User: A tyrosine sits one helical turn from a methionine at this site on the target, a gluconate 2-dehydrogenase subunit 3 family protein from unclassified Gammaproteobacteria.

Target: MVMANVITSDNFLNDEQTKSLTPLLNCIVPPDADSGMPGAGELDFIGYVNEFAPEAAAGIRSELDELNTAATEEAGSSFGELSGADQATVLEILRHRNVRFGRAIVVQAMACYYQDDQVVALLGEQSPPFPEGNTVHPGDLTLLDPVKAAGRRYREA

Starting 63-residue minibinder: SNSDSILRVRVGGKEFFLDSEEAKEFVKDPKKFVKFLKSNGIDERRDLIKALIIVQFYVLFNN

This is the structural model for those sequences.
């Protein structure tokens, strides 16, 4: 007899989180019919996290909860229930409120996306030959902080 | 005014700067960005992936 709990790790999100994940991923990387590039929501993000970054699951749940809290506060429904325009508005408000938002989801979404065989082929790259060399951790994003130009410029005019 | 934002990217021991319009262009055309990175001596796959993530995150949250 198989114990029911042995296979429960396949989806680490609840239903509300799952409903909001796909539209959030497509906000991060939208599908582009002109180039044939898929949206990030078309890829198996949950499977990627389970296989390659299971330690990120808790942070991803927390960020989806924060997203849904912001969506409810600003637009009256969870993020997955909002129109695309309202989703964009909620994301912009959340960015102003929490500059650290998205470090867990975006890092893993981009790692998943740019290691996908379809995406790699479209970029004209060979598939990576290694599983561990492409791991990106949230701490690596400290290099993402923008440099504000003092006054008008940093570009040596 | 002082409204210009410039993204500093540090990957693979290299440093370069992108304004908001350059960052948006590279997000819309990641193949072009990969060629740009390689022409600047950034061709390790982990560094390419990091640069793609950096620019995408910036455009998503600073646009």
């Amino acid at each position: 007899m198989v114990m029911a709990n042995v296979i429960t790790s396949d989806n680490f999100l609840n239903d509300e989180q799952t409903k909001s994940l796909t539209p959030l991923l497509n906000c991060i990387v939208p599908p582009d019919a002109d180039s044939g590039m898929p949206g990030a929501g078309e890829l198996d993000f949950i499977g990627y996290v389970n296989e390659f970054a299971p330690e990120a699951a808790a942070g991803i749940r927390s960020e989806l909860d924060e997203l849904n809290t912001a969506a409810t506060e600003e637009a009256g429904s969870s993020f997955g229930e909002l129109s695309g325009a309202d989703q964009a508005t909620v994301l912009e408000i959340l960015r102003h409120r929490n500059v650290r938002f998205g470090r867990a989801i975006v890092v893993q979404a981009m790692a998943c996306y740019y290691q996908d065989d379809q995406v790699v082929a479209l970029l004209g790259e060979q598939s990576p030959p290694f599983p561990e060399g492409n791991t990106v951790h949230p701490g690596d994003l400290t290099l993402l902080d923008p440099v504000k130009a003092a006054g008008r410029r940093y570009r040596e005019a | 005014s002082n409204s210009d934002s410039i993204l500093r990217v540090r990957v693979g021991g290299k440093e370069f700067f992108l304004d908001s319009e350059e960052a948006k262009e590279f997000v819309k055309d990641p193949k072009k960005f990969v060629k740009f990175l390689k022409s600047n001596g950034i061709d390790e796959r982990r560094d390419l992936i990091k640069a793609l993530i950096i620019v995408q995150f910036y455009v998503l949250f600073n646009n």

What supports your answers?

Reply: Every structure and outcome here is computed, and none is measured. Changed residues belong to the binder and their partners to the target. Each variant is built on and compared with the current lead, initially the starting design.

User: What about p.Arg8Phe/p.Lys50Arg/p.Ile54Gly? The old residues touch target Val147, Val136 and Leu144, respectively.

Reply: The combination is predicted to be neutral, so the lead stays. The binder shifts, and Phe8 gains a backbone hydrogen bond with Thr142 and covers Leu144, perhaps compensating for the lost isoleucine.

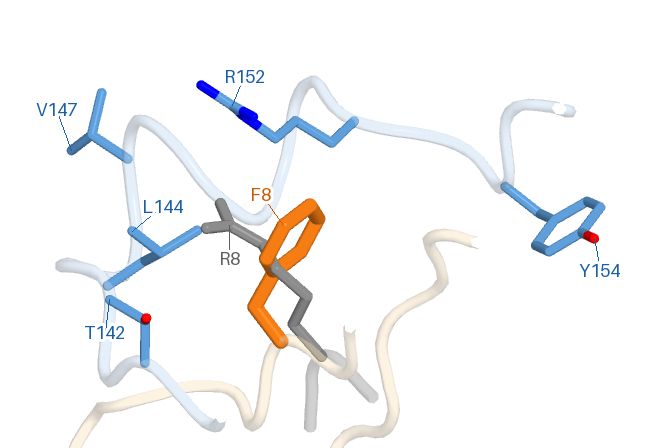
Binder p.Arg8Phe near Thr142, Leu144 and Val147, with the old side chain gray, the new orange and target residues blue. Throughout, dashed lines are the polar contacts of just the one model drawn; some don't hold up in repeat predictions, and the text doesn't count them.

User: In p.Asn2Lys/p.Ile53Glu/p.Ile54Val, Asn2 has no lasting partner, Ile53 meets Met110 and Val136, and Ile54 meets Leu144.

Reply: Predicted affinity is lower, with no reliable placement. Burying a glutamate against nonpolar residues is a plausible cause.

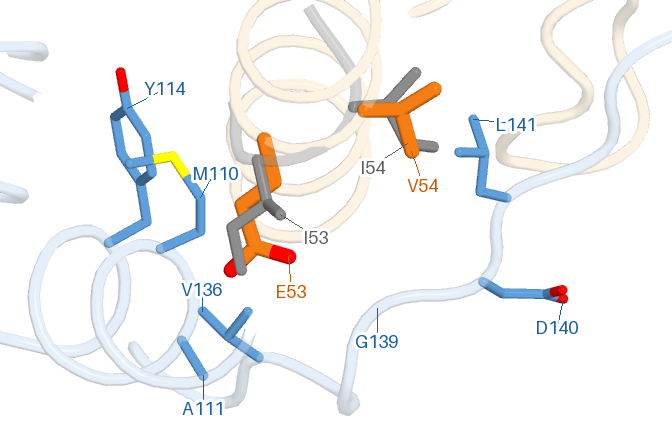
Binder p.Ile53Glu/p.Ile54Val near Met110, Val136 and Leu141.

User: And p.Ile6Leu/p.Phe61Trp? Ile6 bonds to Val147 backbone-to-backbone and touches Tyr154, while Phe61 rests on Arg95 and Phe101.

Reply: These are predicted to be tolerated, without gain. In a shifted pose, Trp61 also reaches Ile28, Leu91 and Val106, possibly offsetting the lost Tyr154 contacts.

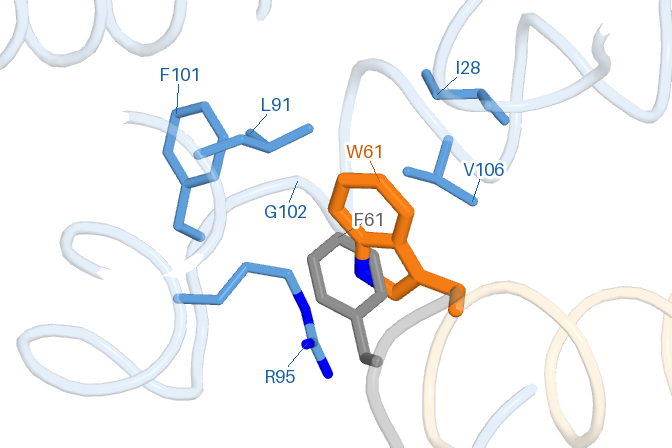
Binder p.Phe61Trp among Ile28, Arg95 and Phe101.

User: Phe17 leans on target Tyr154, and Asn2 is free. What does p.Asn2Ala/p.Phe17Val do?

Reply: It is predicted to be harmless. The binder moves and lets go of Tyr154, suggesting that contact is dispensable.

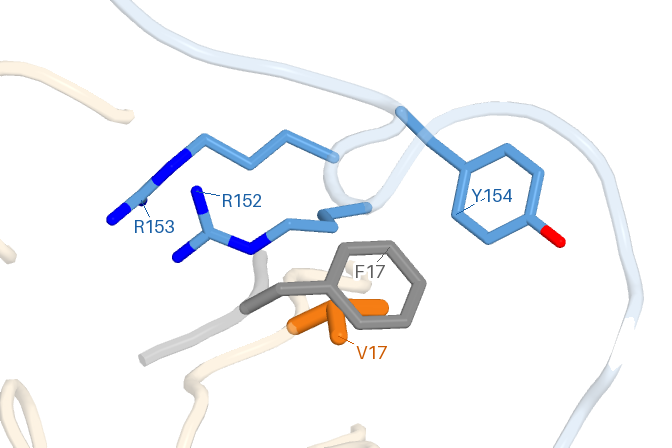
Binder p.Phe17Val near Arg152, Arg153 and Tyr154.

User: How about p.Ile53Met/p.Gln56Asn? Both old residues touch Met110, Ile53 also meets Val136, and Gln56 hydrogen-bonds to Ile28's backbone.

Reply: Predicted affinity is about the same. After a shift, Met53 lies against Met110, Ala111 and Leu141, and Asn56 bonds to Tyr114 instead, apparently an even trade.

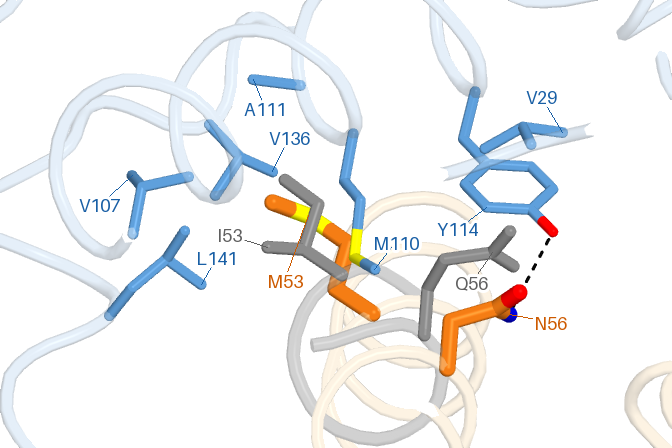
Binder p.Ile53Met/p.Gln56Asn near Met110, Ala111 and Tyr114.

User: Does p.Phe17Tyr/p.Arg45Gln matter? Those positions touch target Tyr154 and Pro128.

Reply: The pair is predicted to be neutral. Tyr17 has no regular partner and Gln45 bonds to Gln126's backbone, so neither original contact seems essential.

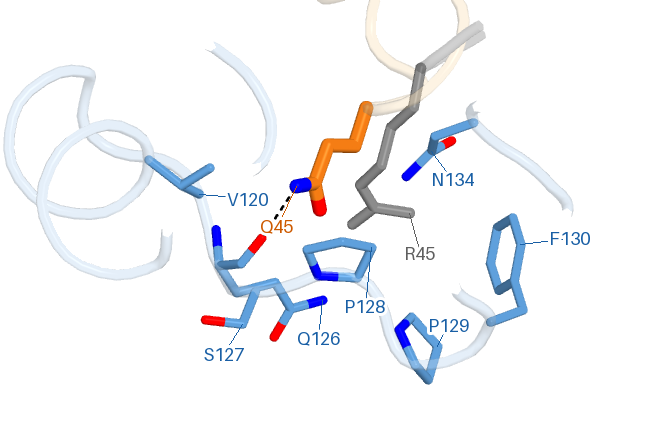
Binder p.Arg45Gln near Gln126 and Pro128.

User: Take p.Lys31Tyr/p.Leu52Val/p.Leu60Met, at positions resting on Leu123, Tyr114 and Ile28.

Reply: This variant is predicted to bind worse, and its position is uncertain. Valine is shorter and less helix-friendly than leucine, which may matter beside Tyr114, but no change is isolated.

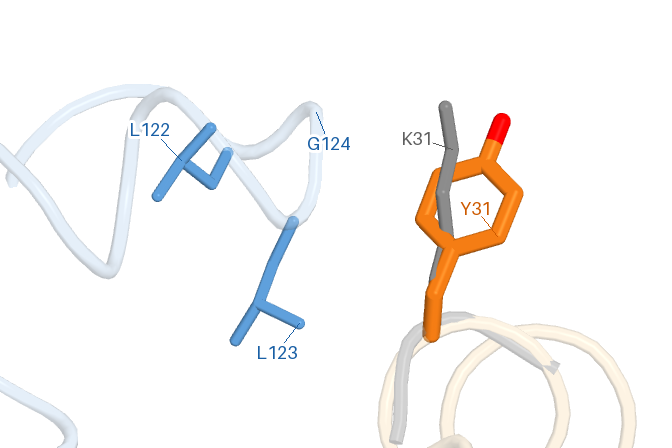
Binder p.Lys31Tyr, superimposed on the earlier pose, near Leu122, Leu123 and Gly124.

User: What of p.Ile49Thr/p.Gln56His/p.Phe57Tyr? Ile49 touches Gln115 and Asn134, Gln56 holds Ile28's backbone and Met110, and Phe57 meets Gly102 and Val106.

Reply: Predicted affinity is much higher, and this becomes the current lead. His56 hydrogen-bonds to both Ile28's backbone and Tyr114 while nestling against Val29 and Met110. Tyr57 contacts Val106, Val107 and Leu141, and Thr49 only grazes the target. Histidine's two ring nitrogens may suit it to bridging, though the three changes share the credit.

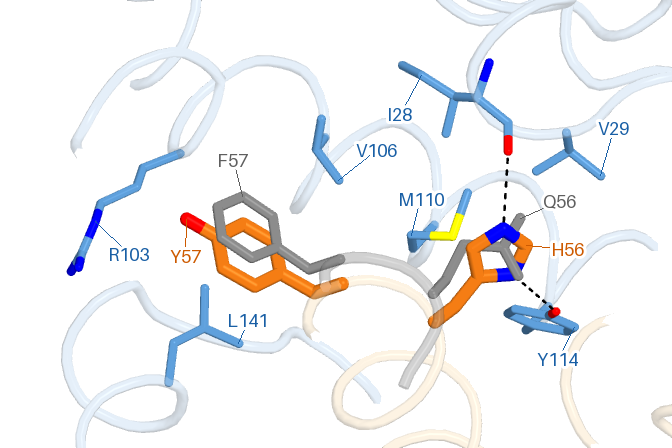
Binder p.Phe57Tyr/p.Gln56His near Ile28, Val106, Met110 and Tyr114.

User: Then p.Arg8Val/p.His56Val? Arg8 touches Val147, and His56 links Ile28 to Tyr114.

Reply: It is predicted to be strongly deleterious, with no dependable pose. Valine's side chain cannot make either of histidine's hydrogen bonds, a likely explanation.

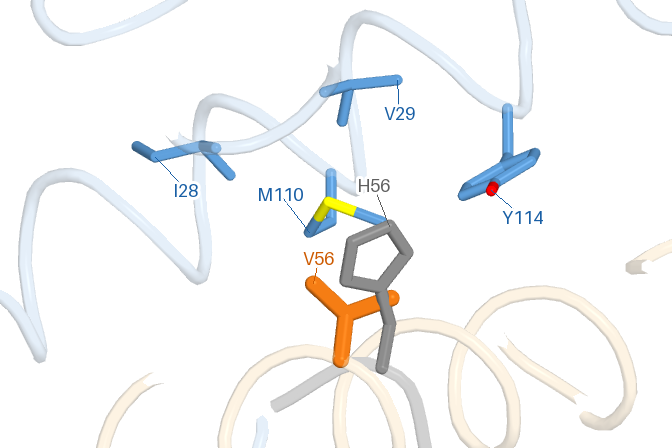
Binder p.His56Val near Ile28, Met110 and Tyr114.

User: In p.Arg45Asn/p.Phe61Leu, Arg45 starts out bonded to Tyr114's backbone and touching Val120, with Phe61 on Arg95 and Val106.

Reply: Both together are predicted to be tolerated, and the lead stands. Asn45 bonds to Gln126's backbone and Leu61 meets Arg103. The binder shifts, and new backbone bonds to Thr142 and Leu144 may offset His56 releasing Ile28.

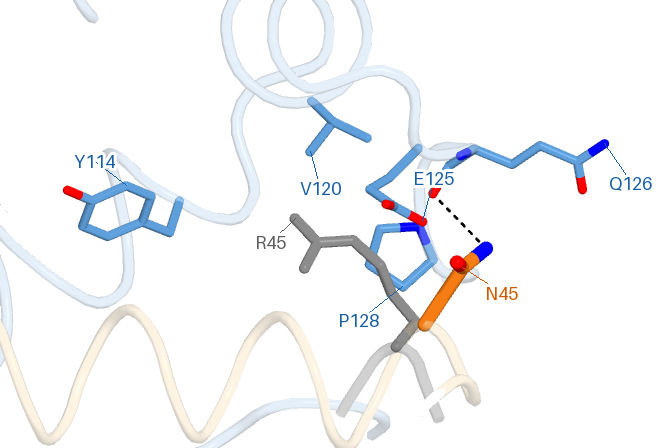
Binder p.Arg45Asn near Tyr114, Val120 and Gln126.

User: Leu48 brushes target Glu125, and Leu52 lies on Tyr114. How does p.Leu48Glu/p.Leu52His fare?

Reply: It is predicted to be harmful. His52 keeps Tyr114, but the displaced binder loses contacts with Ala111 and Leu144. Glu48 has no stable partner, and Glu125 may repel it.

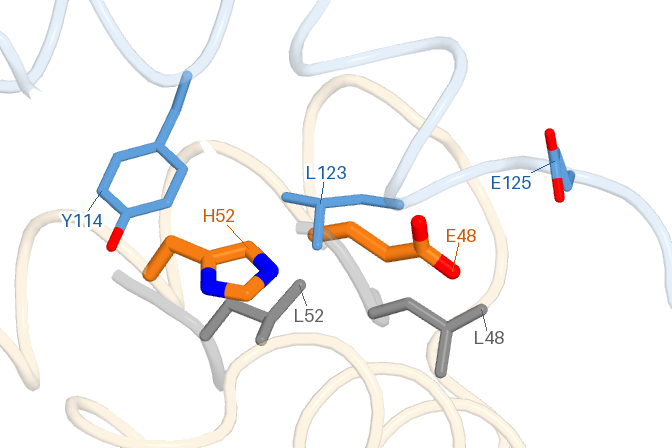
Binder p.Leu52His/p.Leu48Glu near Tyr114, Leu123 and Glu125.

User: And p.Phe17Lys/p.His56Tyr? Phe17 is now unengaged, while His56 bonds to Ile28 and Tyr114.

Reply: The prediction is much worse binding, without a trustworthy placement. Tyrosine can hydrogen-bond but is probably too long for histidine's niche.

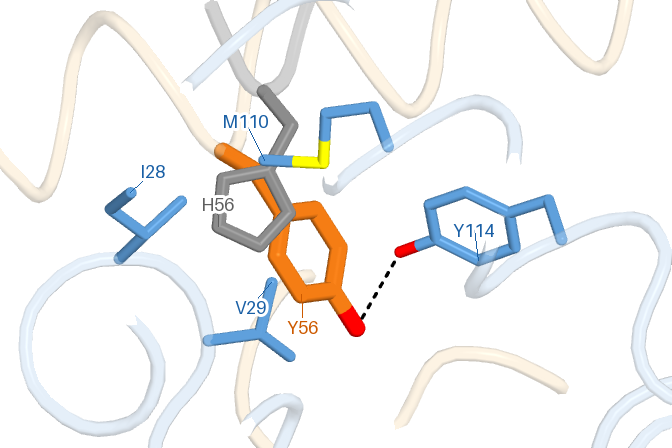
Binder p.His56Tyr near Ile28, Val29 and Tyr114.

User: Consider p.Lys38Glu/p.Ile53Phe/p.Asn63Met. Lys38 forms a salt bridge with Glu125, Ile53 contacts Met110, Ala111 and Val136, and Asn63 skims Arg95.

Reply: These are predicted to be severely damaging. The salt bridge disappears, Phe53 trades Ala111 for Val107, and the binder slides off Leu144. Charge reversal and added bulk could both contribute.

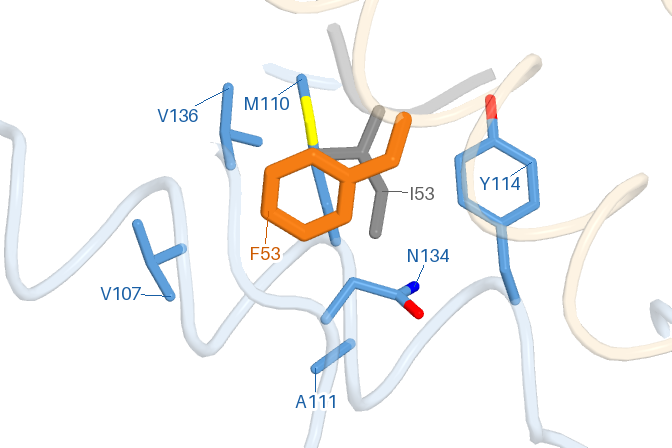
Binder p.Ile53Phe near Val107, Met110 and Val136.

User: What about p.Tyr58Trp/p.Asn63Asp, where the old residues only graze Leu144 and Arg95?

Reply: The pair is predicted to be beneficial and joins the current lead. Trp58 brushes Val147 and Asp63 brushes Arg95, which explains little, although opposite charges may help. Elsewhere, binder Tyr57 gains a hydrogen bond to Arg103, Thr49 reaches Val136 and Phe17 regains Tyr154.

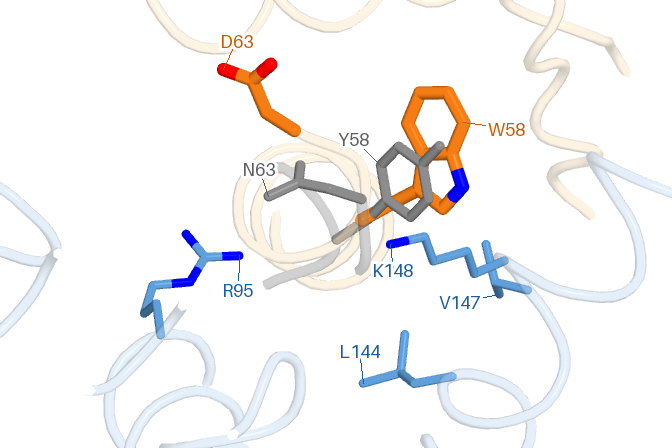
Binder p.Tyr58Trp/p.Asn63Asp near Arg95, Leu144 and Val147.

User: For p.Asp4Gln/p.Ile53Leu, Asp4 lightly touches Arg155, and Ile53 sits among Met110, Ala111, Tyr114 and Leu141.

Reply: Predicted affinity is far lower. Gln4 is unengaged, Leu53 keeps only Met110 and Ala111, and the shifted binder loses contacts with Val136 and Leu144. Leucine's different branching may fit this pocket poorly, though the lost charge could also count.

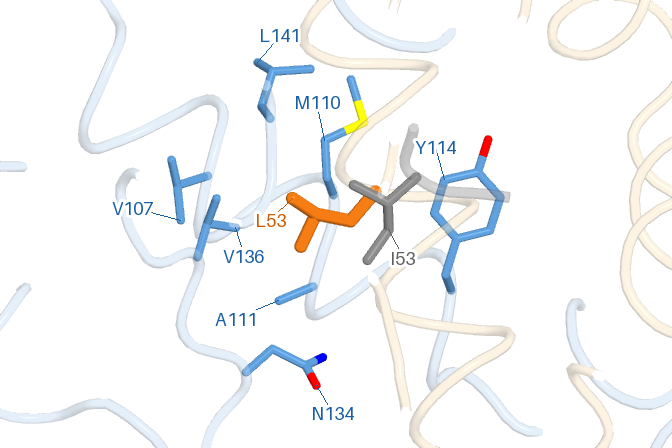
Binder p.Ile53Leu near Met110, Ala111, Tyr114 and Leu141.

User: How does p.Leu7Met/p.Arg8His/p.Lys31Tyr compare? Leu7 touches Val147, Arg8 hydrogen-bonds to Tyr154, and Lys31 rests on Leu123.

Reply: It is predicted to bind worse. Met7 disengages, His8 meets Leu144 and Tyr31 keeps Leu123. The pose moves, separating binder Thr49 from Val136 and Ile53 from Leu141, which may be the cost.

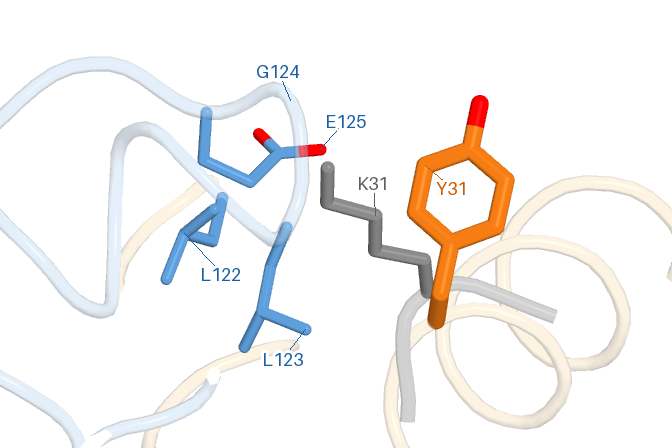
Binder p.Lys31Tyr near Leu122, Leu123 and Glu125.

User: And p.Arg8Phe/p.Leu60Glu? Arg8 bonds to Tyr154, while Leu60 touches Val106 and bonds through its backbone to Arg95.

Reply: The effect is predicted to be neutral, leaving the lead in place. Glu60 keeps both contacts and adds a salt bridge with Arg95, perhaps balancing the lost Tyr154 bond and Thr49's departure from Val136.

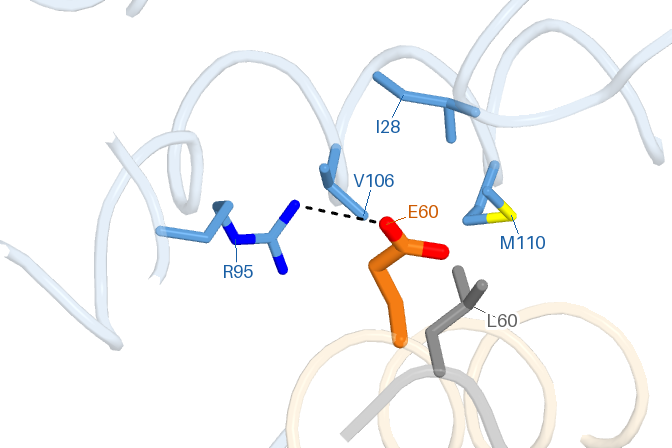
Binder p.Leu60Glu near Arg95 and Val106.

User: What does p.Arg8Glu/p.Lys50Leu do? Arg8 bonds to Tyr154, and Lys50 lies against Val136.

Reply: It is predicted to be advantageous and becomes the current lead. The binder shifts, Phe17 leaves Tyr154, and Glu8 lightly touches Arg152 and Arg153, while Leu50 stays on Val136. An acid near arginines and a nonpolar partner for valine are both plausible gains.

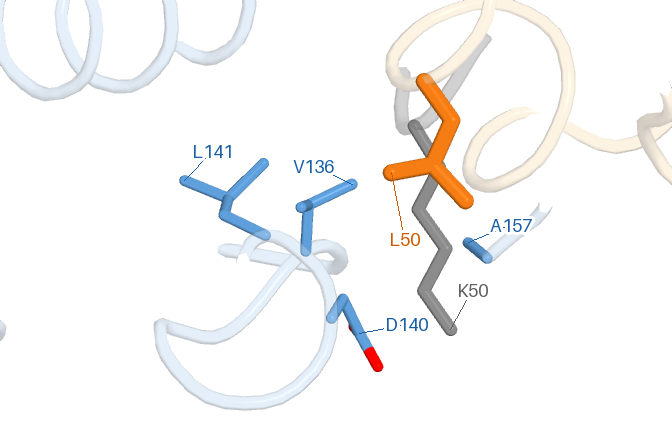
Binder p.Lys50Leu near Val136, Asp140 and Leu141.

User: Which design is best overall?

Reply: That one, carrying p.Arg8Glu/p.Ile49Thr/p.Lys50Leu/p.Gln56His/p.Phe57Tyr/p.Tyr58Trp/p.Asn63Asp. It is predicted to bind far better than the start, with a confidently modelled interface.

Final sequence: SNSDSILEVRVGGKEFFLDSEEAKEFVKDPKKFVKFLKSNGIDERRDLTLALIIVHYWVLFND

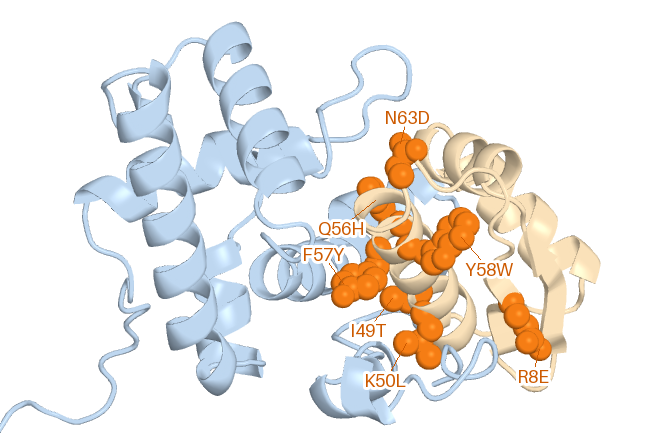
The whole final complex, with the target pale blue, the binder pale orange and side chains that differ from the start as orange spheres.

User: So what does this target want?

Reply: The predictions favor an interface carried by the binder's third helix, around target Met110 and Tyr114. They favor histidine at 56 to bridge Ile28 and Tyr114, isoleucine at 53 in the nonpolar pocket, and leucine at 52 against Tyr114. Thr49 and Leu50 cover target Val136, while Tyr57 offers a ring for Val107 and a hydrogen bond to Arg103. At the edge, binder Lys31 meets Leu123 and Lys38 pairs with Glu125. Positions 17, 45, 60 and 61 look more permissive.

The predictions disfavor valine or tyrosine at 56; glutamate, phenylalanine or leucine at 53; valine or histidine at 52; tyrosine at 31; and acids facing target Glu125. Every variant combines changes, so each single-position preference remains an inference.